Tuning an antibody Fv against monkeypox virus OPG204

This site posed a mixed chemical problem. The chosen surface of OPG204, the soluble interferon alpha/beta receptor of monkeypox virus, had loops crowded with aspartate and glutamate right beside a patch of aromatic and aliphatic side chains. A binder had to cover the greasy part while accommodating carboxylates, which are costly to pull out of water.

Target sequence: MCFRIYIYMGKTYNVTRIIKLEVRDRIIPPTMKLPEGVVTSIGSNLTITCRVSLRLPTTDADVFWISNGMYYEEEDEDGDGRISVANKIYMTDKRRVITSWLNINPVKEEDATTFTCMAFTIPSISKTVTVSIT

Starting Fv: VH: EVQLVESGGGLVKPGGSLKLSCAASGFTFSKDNYSWVRQTPEKRLEWVAMIRKKRGETYYPDSVKGRFTISRDNAKNTLYLQMSSLRSEDTAMYYCARDYYNFAYDYWGQGTLVTVSS VL: DIQMTQSPASQSASLGESVTITCLASQTVTSFLAWYQQKPGKSPQLLIYAADKLLDGVPSRFSGSGSGTKFSFKISSLQAEDFVSYYCQQNYSLPYTFGGGTKLEIK

Here is the predicted structure of the unmutated complex.
Amino acid sequence: MCFRIYIYMGKTYNVTRIIKLEVRDRIIPPTMKLPEGVVTSIGSNLTITCRVSLRLPTTDADVFWISNGMYYEEEDEDGDGRISVANKIYMTDKRRVITSWLNINPVKEEDATTFTCMAFTIPSISKTVTVSIT
Amino acid sequence: EVQLVESGGGLVKPGGSLKLSCAASGFTFSKDNYSWVRQTPEKRLEWVAMIRKKRGETYYPDSVKGRFTISRDNAKNTLYLQMSSLRSEDTAMYYCARDYYNFAYDYWGQGTLVTVSS
Amino acid sequence: DIQMTQSPASQSASLGESVTITCLASQTVTSFLAWYQQKPGKSPQLLIYAADKLLDGVPSRFSGSGSGTKFSFKISSLQAEDFVSYYCQQNYSLPYTFGGGTKLEIK
Repeated sequence: MCFRIYIYMGKTYNVTRIIKLEVRDRIIPPTMKLPEGVVTSIGSNLTITCRVSLRLPTTDADVFWISNGMYYEEEDEDGDGRISVANKIYMTDKRRVITSWLNINPVKEEDATTFTCMAFTIPSISKTVTVSIT
Repeated sequence: EVQLVESGGGLVKPGGSLKLSCAASGFTFSKDNYSWVRQTPEKRLEWVAMIRKKRGETYYPDSVKGRFTISRDNAKNTLYLQMSSLRSEDTAMYYCARDYYNFAYDYWGQGTLVTVSS
Repeated sequence: DIQMTQSPASQSASLGESVTITCLASQTVTSFLAWYQQKPGKSPQLLIYAADKLLDGVPSRFSGSGSGTKFSFKISSLQAEDFVSYYCQQNYSLPYTFGGGTKLEIK
């Protein structure tokens, strides 16, 4: 016995007599906004913003940053605090918006590299920003 | 001495439930992320659950989402995997593993065998 | 999901030879790739993380290289204890995924 469920269509019907058509809320894929590049100078205080939008009721997602094989997470106790992350979660009745700030202070020559914002959705999503120093 | 020791495996019929435990010692359990990873009879390795240290966020692949629940008890230094609606394809050796050094599993337990068959 | 294609599935070699194992990712994993060794009856053990960084205590005859989608694992001057199984794992994007494994056998 073969039953069919329509994802974008109407109501679902009883599969033994009537095929039920179901109106499903479209699950909007997670989106991420991150600049492709930023330009800065040695010694400056640089903040890079990553914004992730999830449509509820999707699962929660942690947001963190990756550069040169290292993770940078909110409230990292390791290191001198030169590179740090702060996150803020904003909820509406239909969406969760996570804003993540990567702060680099002071900017050093080795920071002229890529930084990736990662959101742990399934599958995970990411975008990469290139930091250039003048 | 760092140790992870799994227990709770066994034989169970399809549709059944089982709770695995992973006892940790020799380190500060609460400061790390943990996963369950299983190895099938065909020797394929498959990640099945993660719990993060920060807010205890949990993650699952679609193959087990809704059937498996990872949890931790930091006071007892113990990680758990509650499995329900078990299927024959869930038959595997189940390992708990600590995530250390940028997403690598640096410590694994010895594993506990779960067999799902009628 | 990122699929990891590991080759070869098995490899025969003699003591003192070198072997190379390859993992291909279906999408970029940047440098977030680990290599594990698994001896019979034991759990996997981490050898290499971040594509090319040896865990402390791992012999220097093991090495890793690559980034993006193609990764190599090399054992130089094979020792008797090296004839076991090896797995790669991408740990960039959930769901984390493993290669199918390579069994290394003595000729």

HC and LC mark the binder's heavy and light chains, each numbered sequentially from its first residue. All structures and binding effects described here were computed, and none was measured. Each trial was made from the best design so far and compared with it.

Trial 1. HC Y59T replaced a CDR-H2 tyrosine that hydrogen-bonded to the backbone of target D62 and packed against target F120. The variant ranked far worse and was dropped. It gave no reliable model of the complex. Threonine kept a hydroxyl, but was probably too short to reach D62 and had no ring to cover F120.

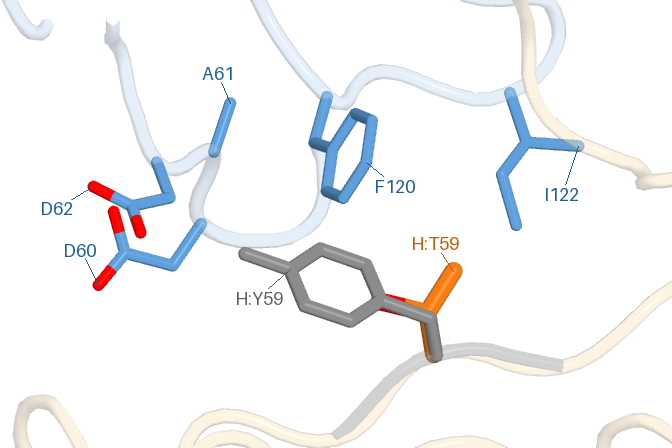
HC Y59T overlaid on the earlier pose near target D62 and F120, with the old side chain in gray, the new one in orange and target residues in blue. Throughout, dashed lines are the polar contacts of just the one model drawn; the text goes by what most predictions agree on, which may be fewer bonds.

Trial 2. HC F103G and LC Y96G removed an aromatic ring from each CDR3. HC F103 had rested on target Y71, while LC Y96 only grazed target Y71 and F120. The predicted effect was strongly negative, and the pair was discarded. No binding mode could be assigned with confidence. The glycines probably left a cavity and loosened the loops, though neither could be blamed individually.

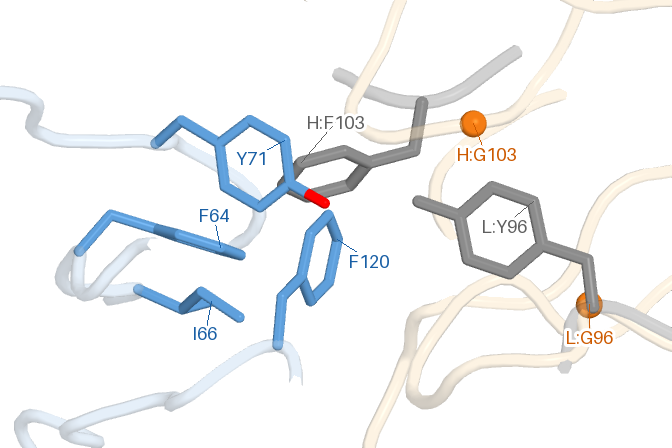
HC F103G and LC Y96G overlaid on the earlier pose, with target F64, I66, Y71 and F120.

Trial 3. HC E57S changed a CDR-H2 glutamate that sat close to the like charges of target D60 and D62. It was predicted to strengthen binding and became the best design so far. The serine hydrogen-bonded to D62, and the pose shifted. HC R52 traded its salt bridge with D62 for packing, HC K54 and R55 picked up target E75 and I89 respectively, and LC F32 left target G69. The likely gain came from exchanging a repelled carboxylate for a neutral hydrogen-bond donor.

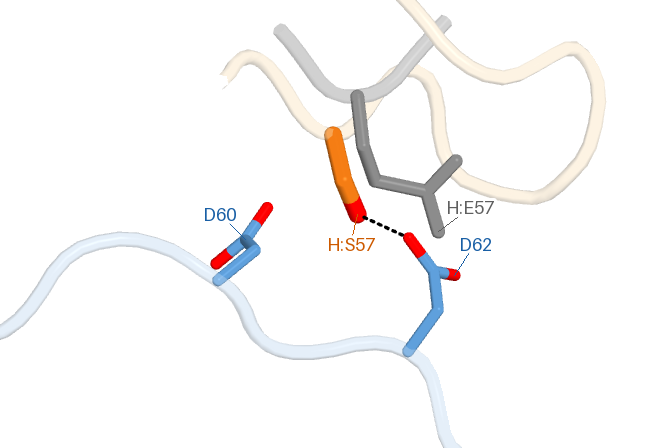
HC E57S beside target D60 and D62.

Trial 4. HC N33D put a charge on a CDR-H1 position that only brushed target E73. The ranking was essentially unchanged, so the asparagine stayed. The aspartate had no lasting contact with the target. Nearby, HC R52 and R55 formed salt bridges with target D62, while HC K54 and R55 lost their contacts with target E74. These changes may have roughly cancelled.

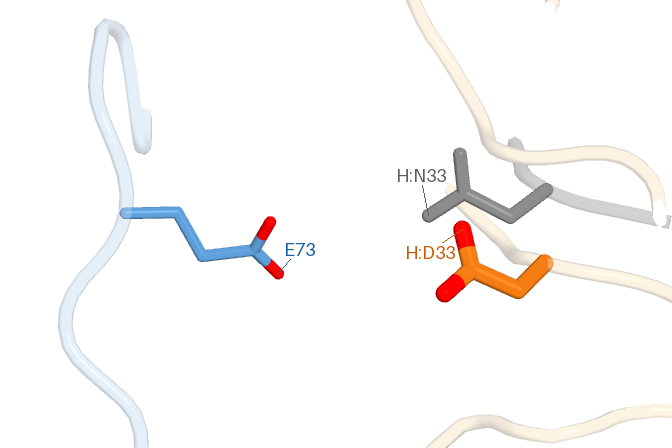
HC N33D near target E73.

Trial 5. HC K53Y replaced a CDR-H2 lysine that made only marginal contact with target E73. This ranked better and was carried forward alongside HC S57. The tyrosine itself hardly reached target D76, but neighboring HC K54 gained a salt bridge to that residue and let go of target E75. Hydrogen bonds from HC Y100 to target Y71 and from LC S93 to target S124 were lost. The benefit was probably indirect, perhaps through better placement of K54.

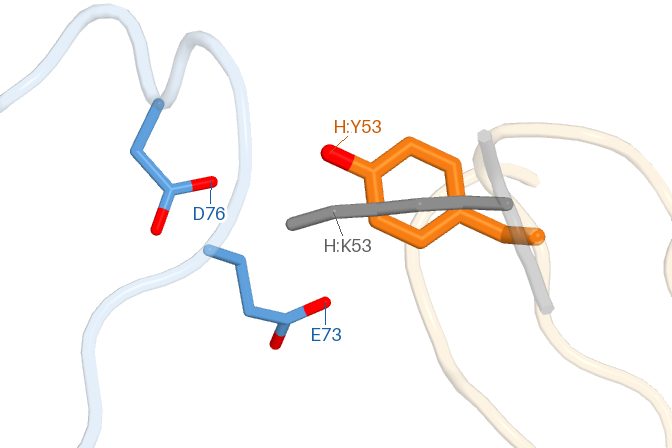
HC K53Y with target E73 and D76.

Trial 6. LC S93N enlarged a CDR-L3 serine that by then only skimmed target S124. The replacement was computed to be unfavorable and was not kept. The asparagine packed against S124, but adjacent LC Y92 lost its hydrogen bond to target S126. The larger side chain may have nudged the loop out of its preferred position.

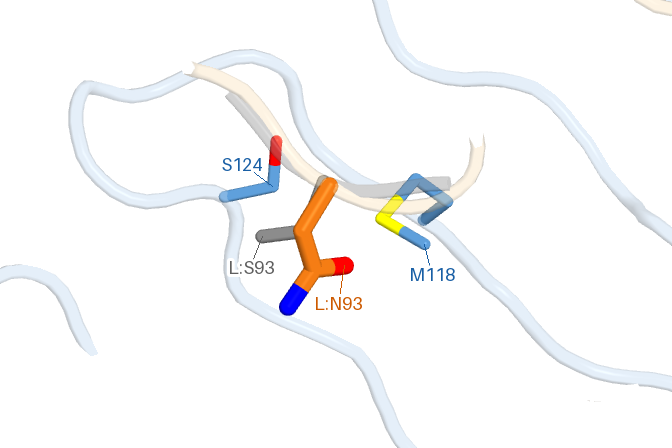
LC S93N with target M118 and S124.

Trial 7. LC L94P altered a CDR-L3 residue with two jobs: its side chain packed on target F120 and I122, and its backbone hydrogen-bonded with target S124. Binding was predicted to weaken sharply, so the leucine stayed. The complex could not be modelled confidently. Proline has no backbone NH to donate and less reach than leucine, so it probably compromised both jobs.

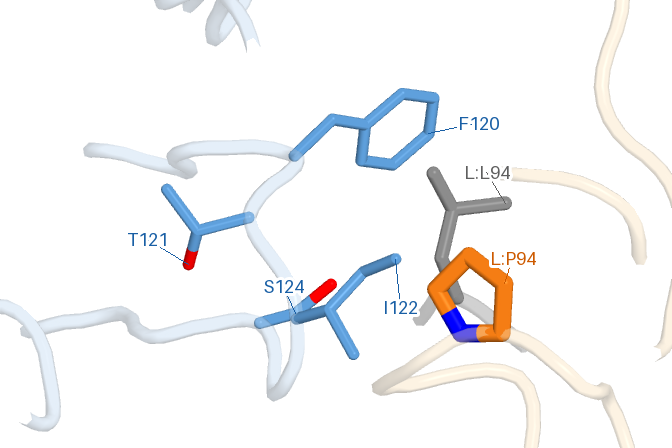
LC L94P with target F120, T121, I122 and S124.

Trial 8. HC Y53F and HC S57N revisited two CDR-H2 positions. The tyrosine had been at the fringe of target D76, and the serine had hydrogen-bonded to target D62. Together they were computed to be favorable, and both entered the best design so far. HC F53 made no persistent target contact, whereas HC N57 hydrogen-bonded to target D60 and D62 and packed on D60. The HC Y100 backbone regained its bond to target Y71, and LC F32 packed on Y71. The longer amide plausibly suited the aspartate pair, but neither replacement was tested alone.

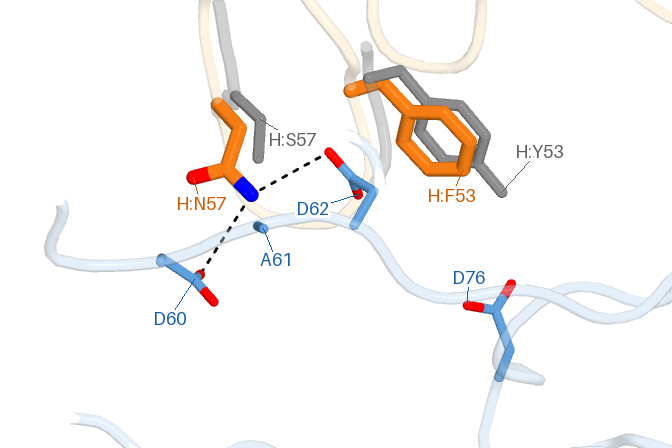
HC S57N and HC Y53F with target D60, A61, D62 and D76.

Trial 9. LC F32W enlarged the CDR-L1 ring that lay against target I66 and Y71. It ranked much worse and was set aside. With no trustworthy pose, the cause remained uncertain, but the indole may have been too bulky for the space the phenyl ring occupied.

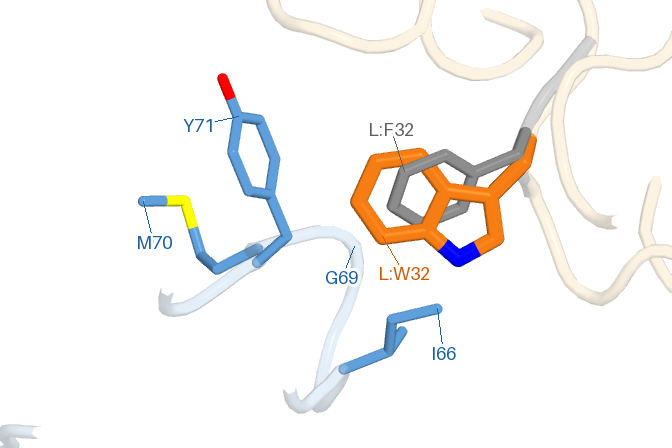
LC F32W overlaid on the earlier pose, with target I66, G69, M70 and Y71.

Trial 10. HC Y59W replaced the tyrosine that now hydrogen-bonded to both the backbone and side chain of target D62 while packing on target F120. The predicted effect was large and negative, and the tyrosine was retained. Tryptophan packed on F120 and reached target I122, but made no hydrogen bond to D62, and LC F32 came off target Y71. HC R52 gained a salt bridge to D62. Extra hydrophobic contact apparently could not substitute for a well-placed hydroxyl.

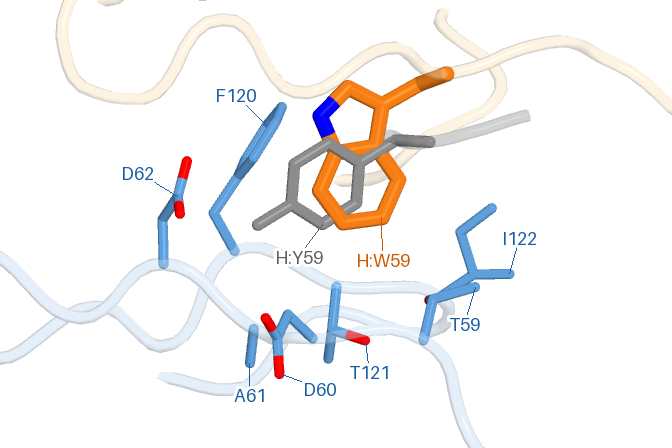
HC Y59W with target D62, F120, I122 and their neighbors.

Trial 11. HC Y100L changed a CDR-H3 residue whose link to target Y71 was a hydrogen bond from its own backbone. The variant ranked worse and went no further. Leucine held no steady target contact. HC N102 lost its bond to the backbone of target G69, HC F103 left target F64, and HC N57 lost its bond to target D60, although HC R52 gained contacts with target D62 and F120. Since leucine has the same backbone, the tyrosine side chain may have been helping to shape the loop.

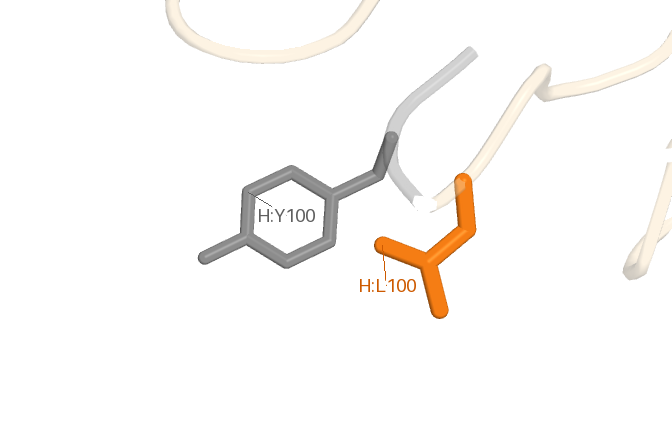
HC Y100L, with no target residue close enough to be drawn.

Trial 12. HC Y100F was combined with LC F32L. The tyrosine had made that backbone bond to target Y71, and the phenylalanine had packed on target I66 and Y71. The combination was predicted to weaken binding and was dropped. HC F100 had no stable target contact, and LC L32 kept only I66. HC N102 again lost its bond to target G69, and HC F103 moved from target F64 and F120 onto G69. The resemblance to trial 11 suggested a role for the Y100 hydroxyl, but the smaller LC side chain could equally have been responsible.

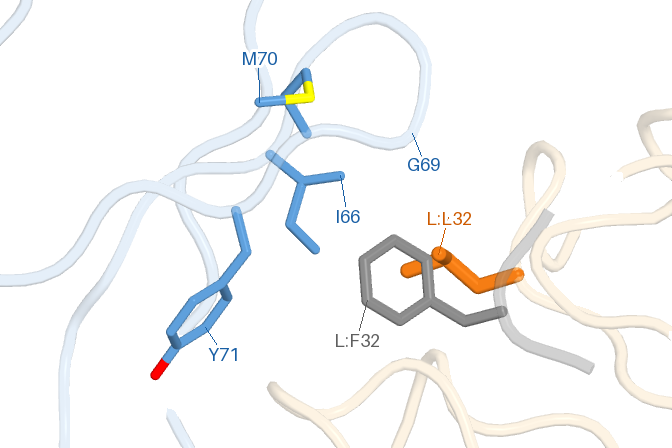
LC F32L with target I66, G69, M70 and Y71.

Trial 13. LC S93D introduced a carboxylate where serine had only lightly touched target S124. This was computed to be strongly unfavorable, so the serine remained. The aspartate did hydrogen-bond to S124, and HC R52 gained contacts with target D62 and F120. However, HC W47 lost its packing on target I122, and the bonds from HC N57 to target D60 and HC Y100 to target Y71 disappeared. As with asparagine, added bulk may have disturbed the fit, here with the further cost of partly burying a charge.

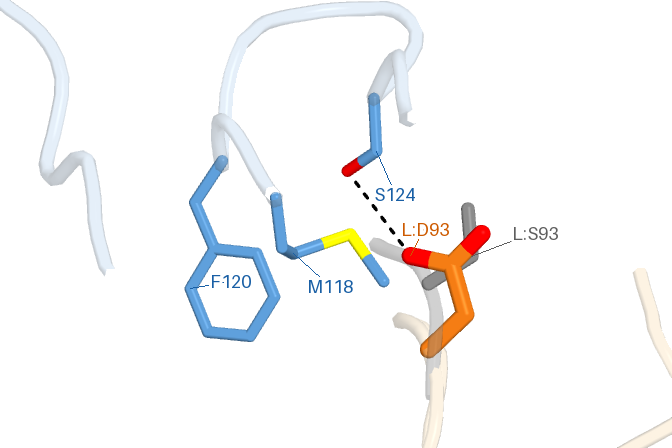
LC S93D with target M118, F120 and S124.

Trial 14. LC S93D and LC L94P were then made together, replacing the serine at the edge of target S124 and the leucine that engaged target F120, I122 and S124. Like each replacement alone, the pair ranked far worse, and it was discarded. The aspartate bonded to S124, but proline kept only the F120 contact and lost the backbone hydrogen bonds. HC W47 and M50 also came away from I122 and F120 respectively. A side-chain bond apparently could not make up for the lost backbone pairing and packing.

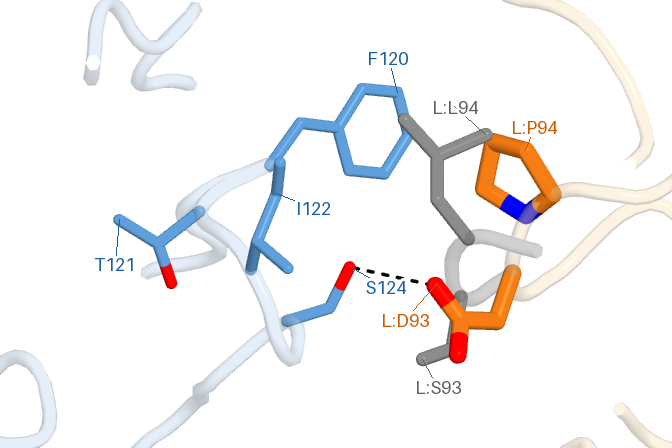
LC L94P and LC S93D with target F120, T121, I122 and S124.

Trial 15. HC K54R came with LC L94A. The lysine had packed on target E74 and formed a salt bridge with target D76, and the leucine had held target F120, I122 and S124. The predicted effect was severely negative, and neither was kept. No dependable pose emerged. Arginine preserved the charge while alanine removed most of a hydrophobic side chain, making L94A the likelier cause, though this was not isolated.

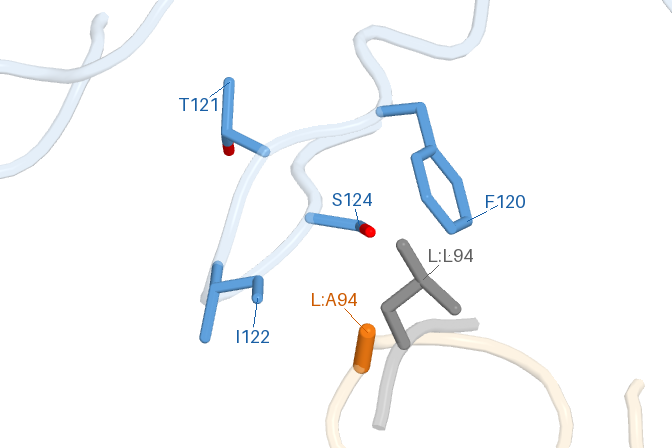
LC L94A with target F120, T121, I122 and S124.

Trial 16. HC Y59F removed only the hydroxyl from the tyrosine that bonded to target D62 and packed on target F120. It ranked far worse and was not adopted. The ring packed on both residues, but its hydrogen bonds were gone. HC R52 and R55 formed salt bridges with D62, R55 left target E74, and HC N57 lost its bond to target D60. Taken with threonine and tryptophan, this suggested that the position needed a hydroxyl held at the full reach of a tyrosine ring.

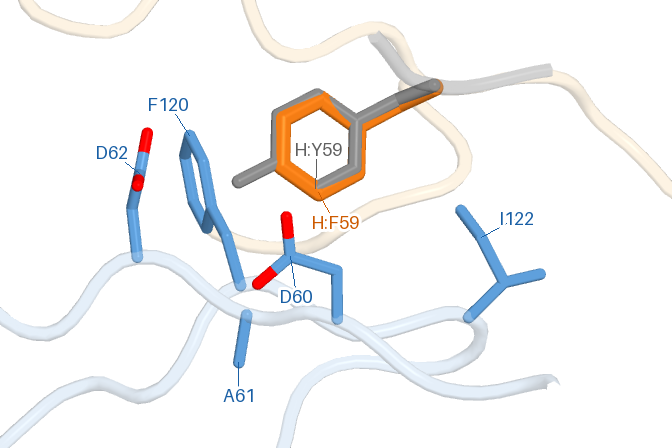
HC Y59F with target D60, A61, D62, F120 and I122.

Trial 17. LC P95S replaced a CDR-L3 proline that packed against target P123. The replacement was computed to be unfavorable, and the proline stayed. Serine made only a glancing contact with target I122, and the HC Y100 bond to target Y71 was lost. Proline probably supplied both a nonpolar surface and stiffness next to LC L94.

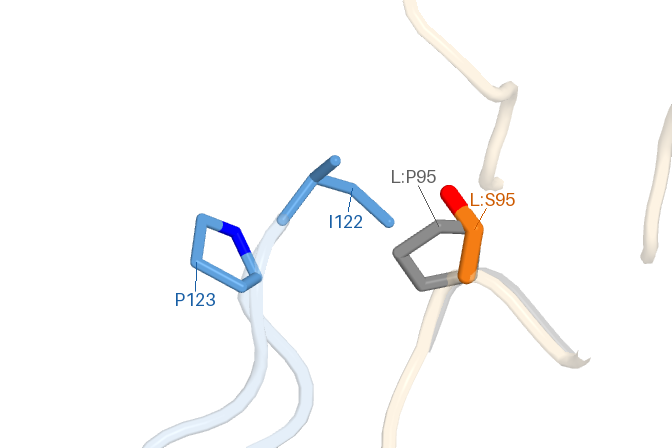
LC P95S with target I122 and P123.

The best design overall came from trial 8. It differed from the start by HC K53F and HC E57N, ranked far better than the start, and had a confidently predicted interface.

Final Fv: VH: EVQLVESGGGLVKPGGSLKLSCAASGFTFSKDNYSWVRQTPEKRLEWVAMIRFKRGNTYYPDSVKGRFTISRDNAKNTLYLQMSSLRSEDTAMYYCARDYYNFAYDYWGQGTLVTVSS VL: DIQMTQSPASQSASLGESVTITCLASQTVTSFLAWYQQKPGKSPQLLIYAADKLLDGVPSRFSGSGSGTKFSFKISSLQAEDFVSYYCQQNYSLPYTFGGGTKLEIK

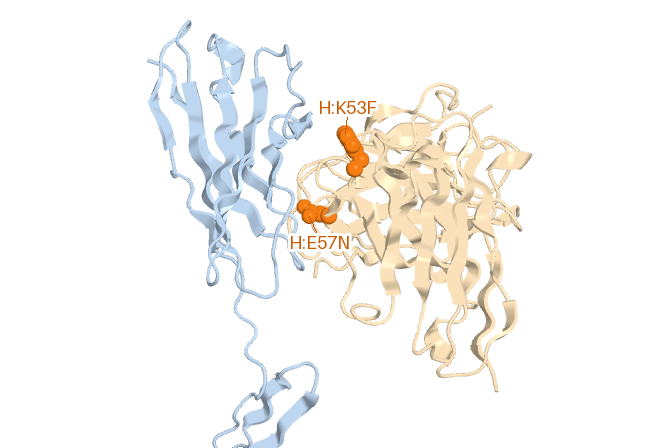
The whole final complex, with the target in pale blue, the binder in pale orange and side chains that differ from the start as orange spheres.

On the acidic side of the target, the predictions favored neutral donors close to D60 and D62: an amide or small hydroxyl at HC 57 in place of glutamate, and specifically tyrosine at HC 59. HC R52, K54 and R55 supplied salt bridges to target E73, D76, D60 and E74, though none was tested alone. HC 53 did well with an aromatic residue despite little direct contact.

On the hydrophobic side, the predictions favored keeping LC L94 against target F120 and I122 with its backbone paired to S124, flanked by a small serine at LC 93 and proline at LC 95. They also favored phenylalanine at LC 32, tyrosine at HC 100, and retaining the aromatic pair HC F103 and LC Y96. The changes to avoid were an acid at HC 57 or LC 93, proline at LC 94, tryptophan at LC 32, and loss of the HC Y59 hydroxyl, even where the new side chain gained a contact of its own.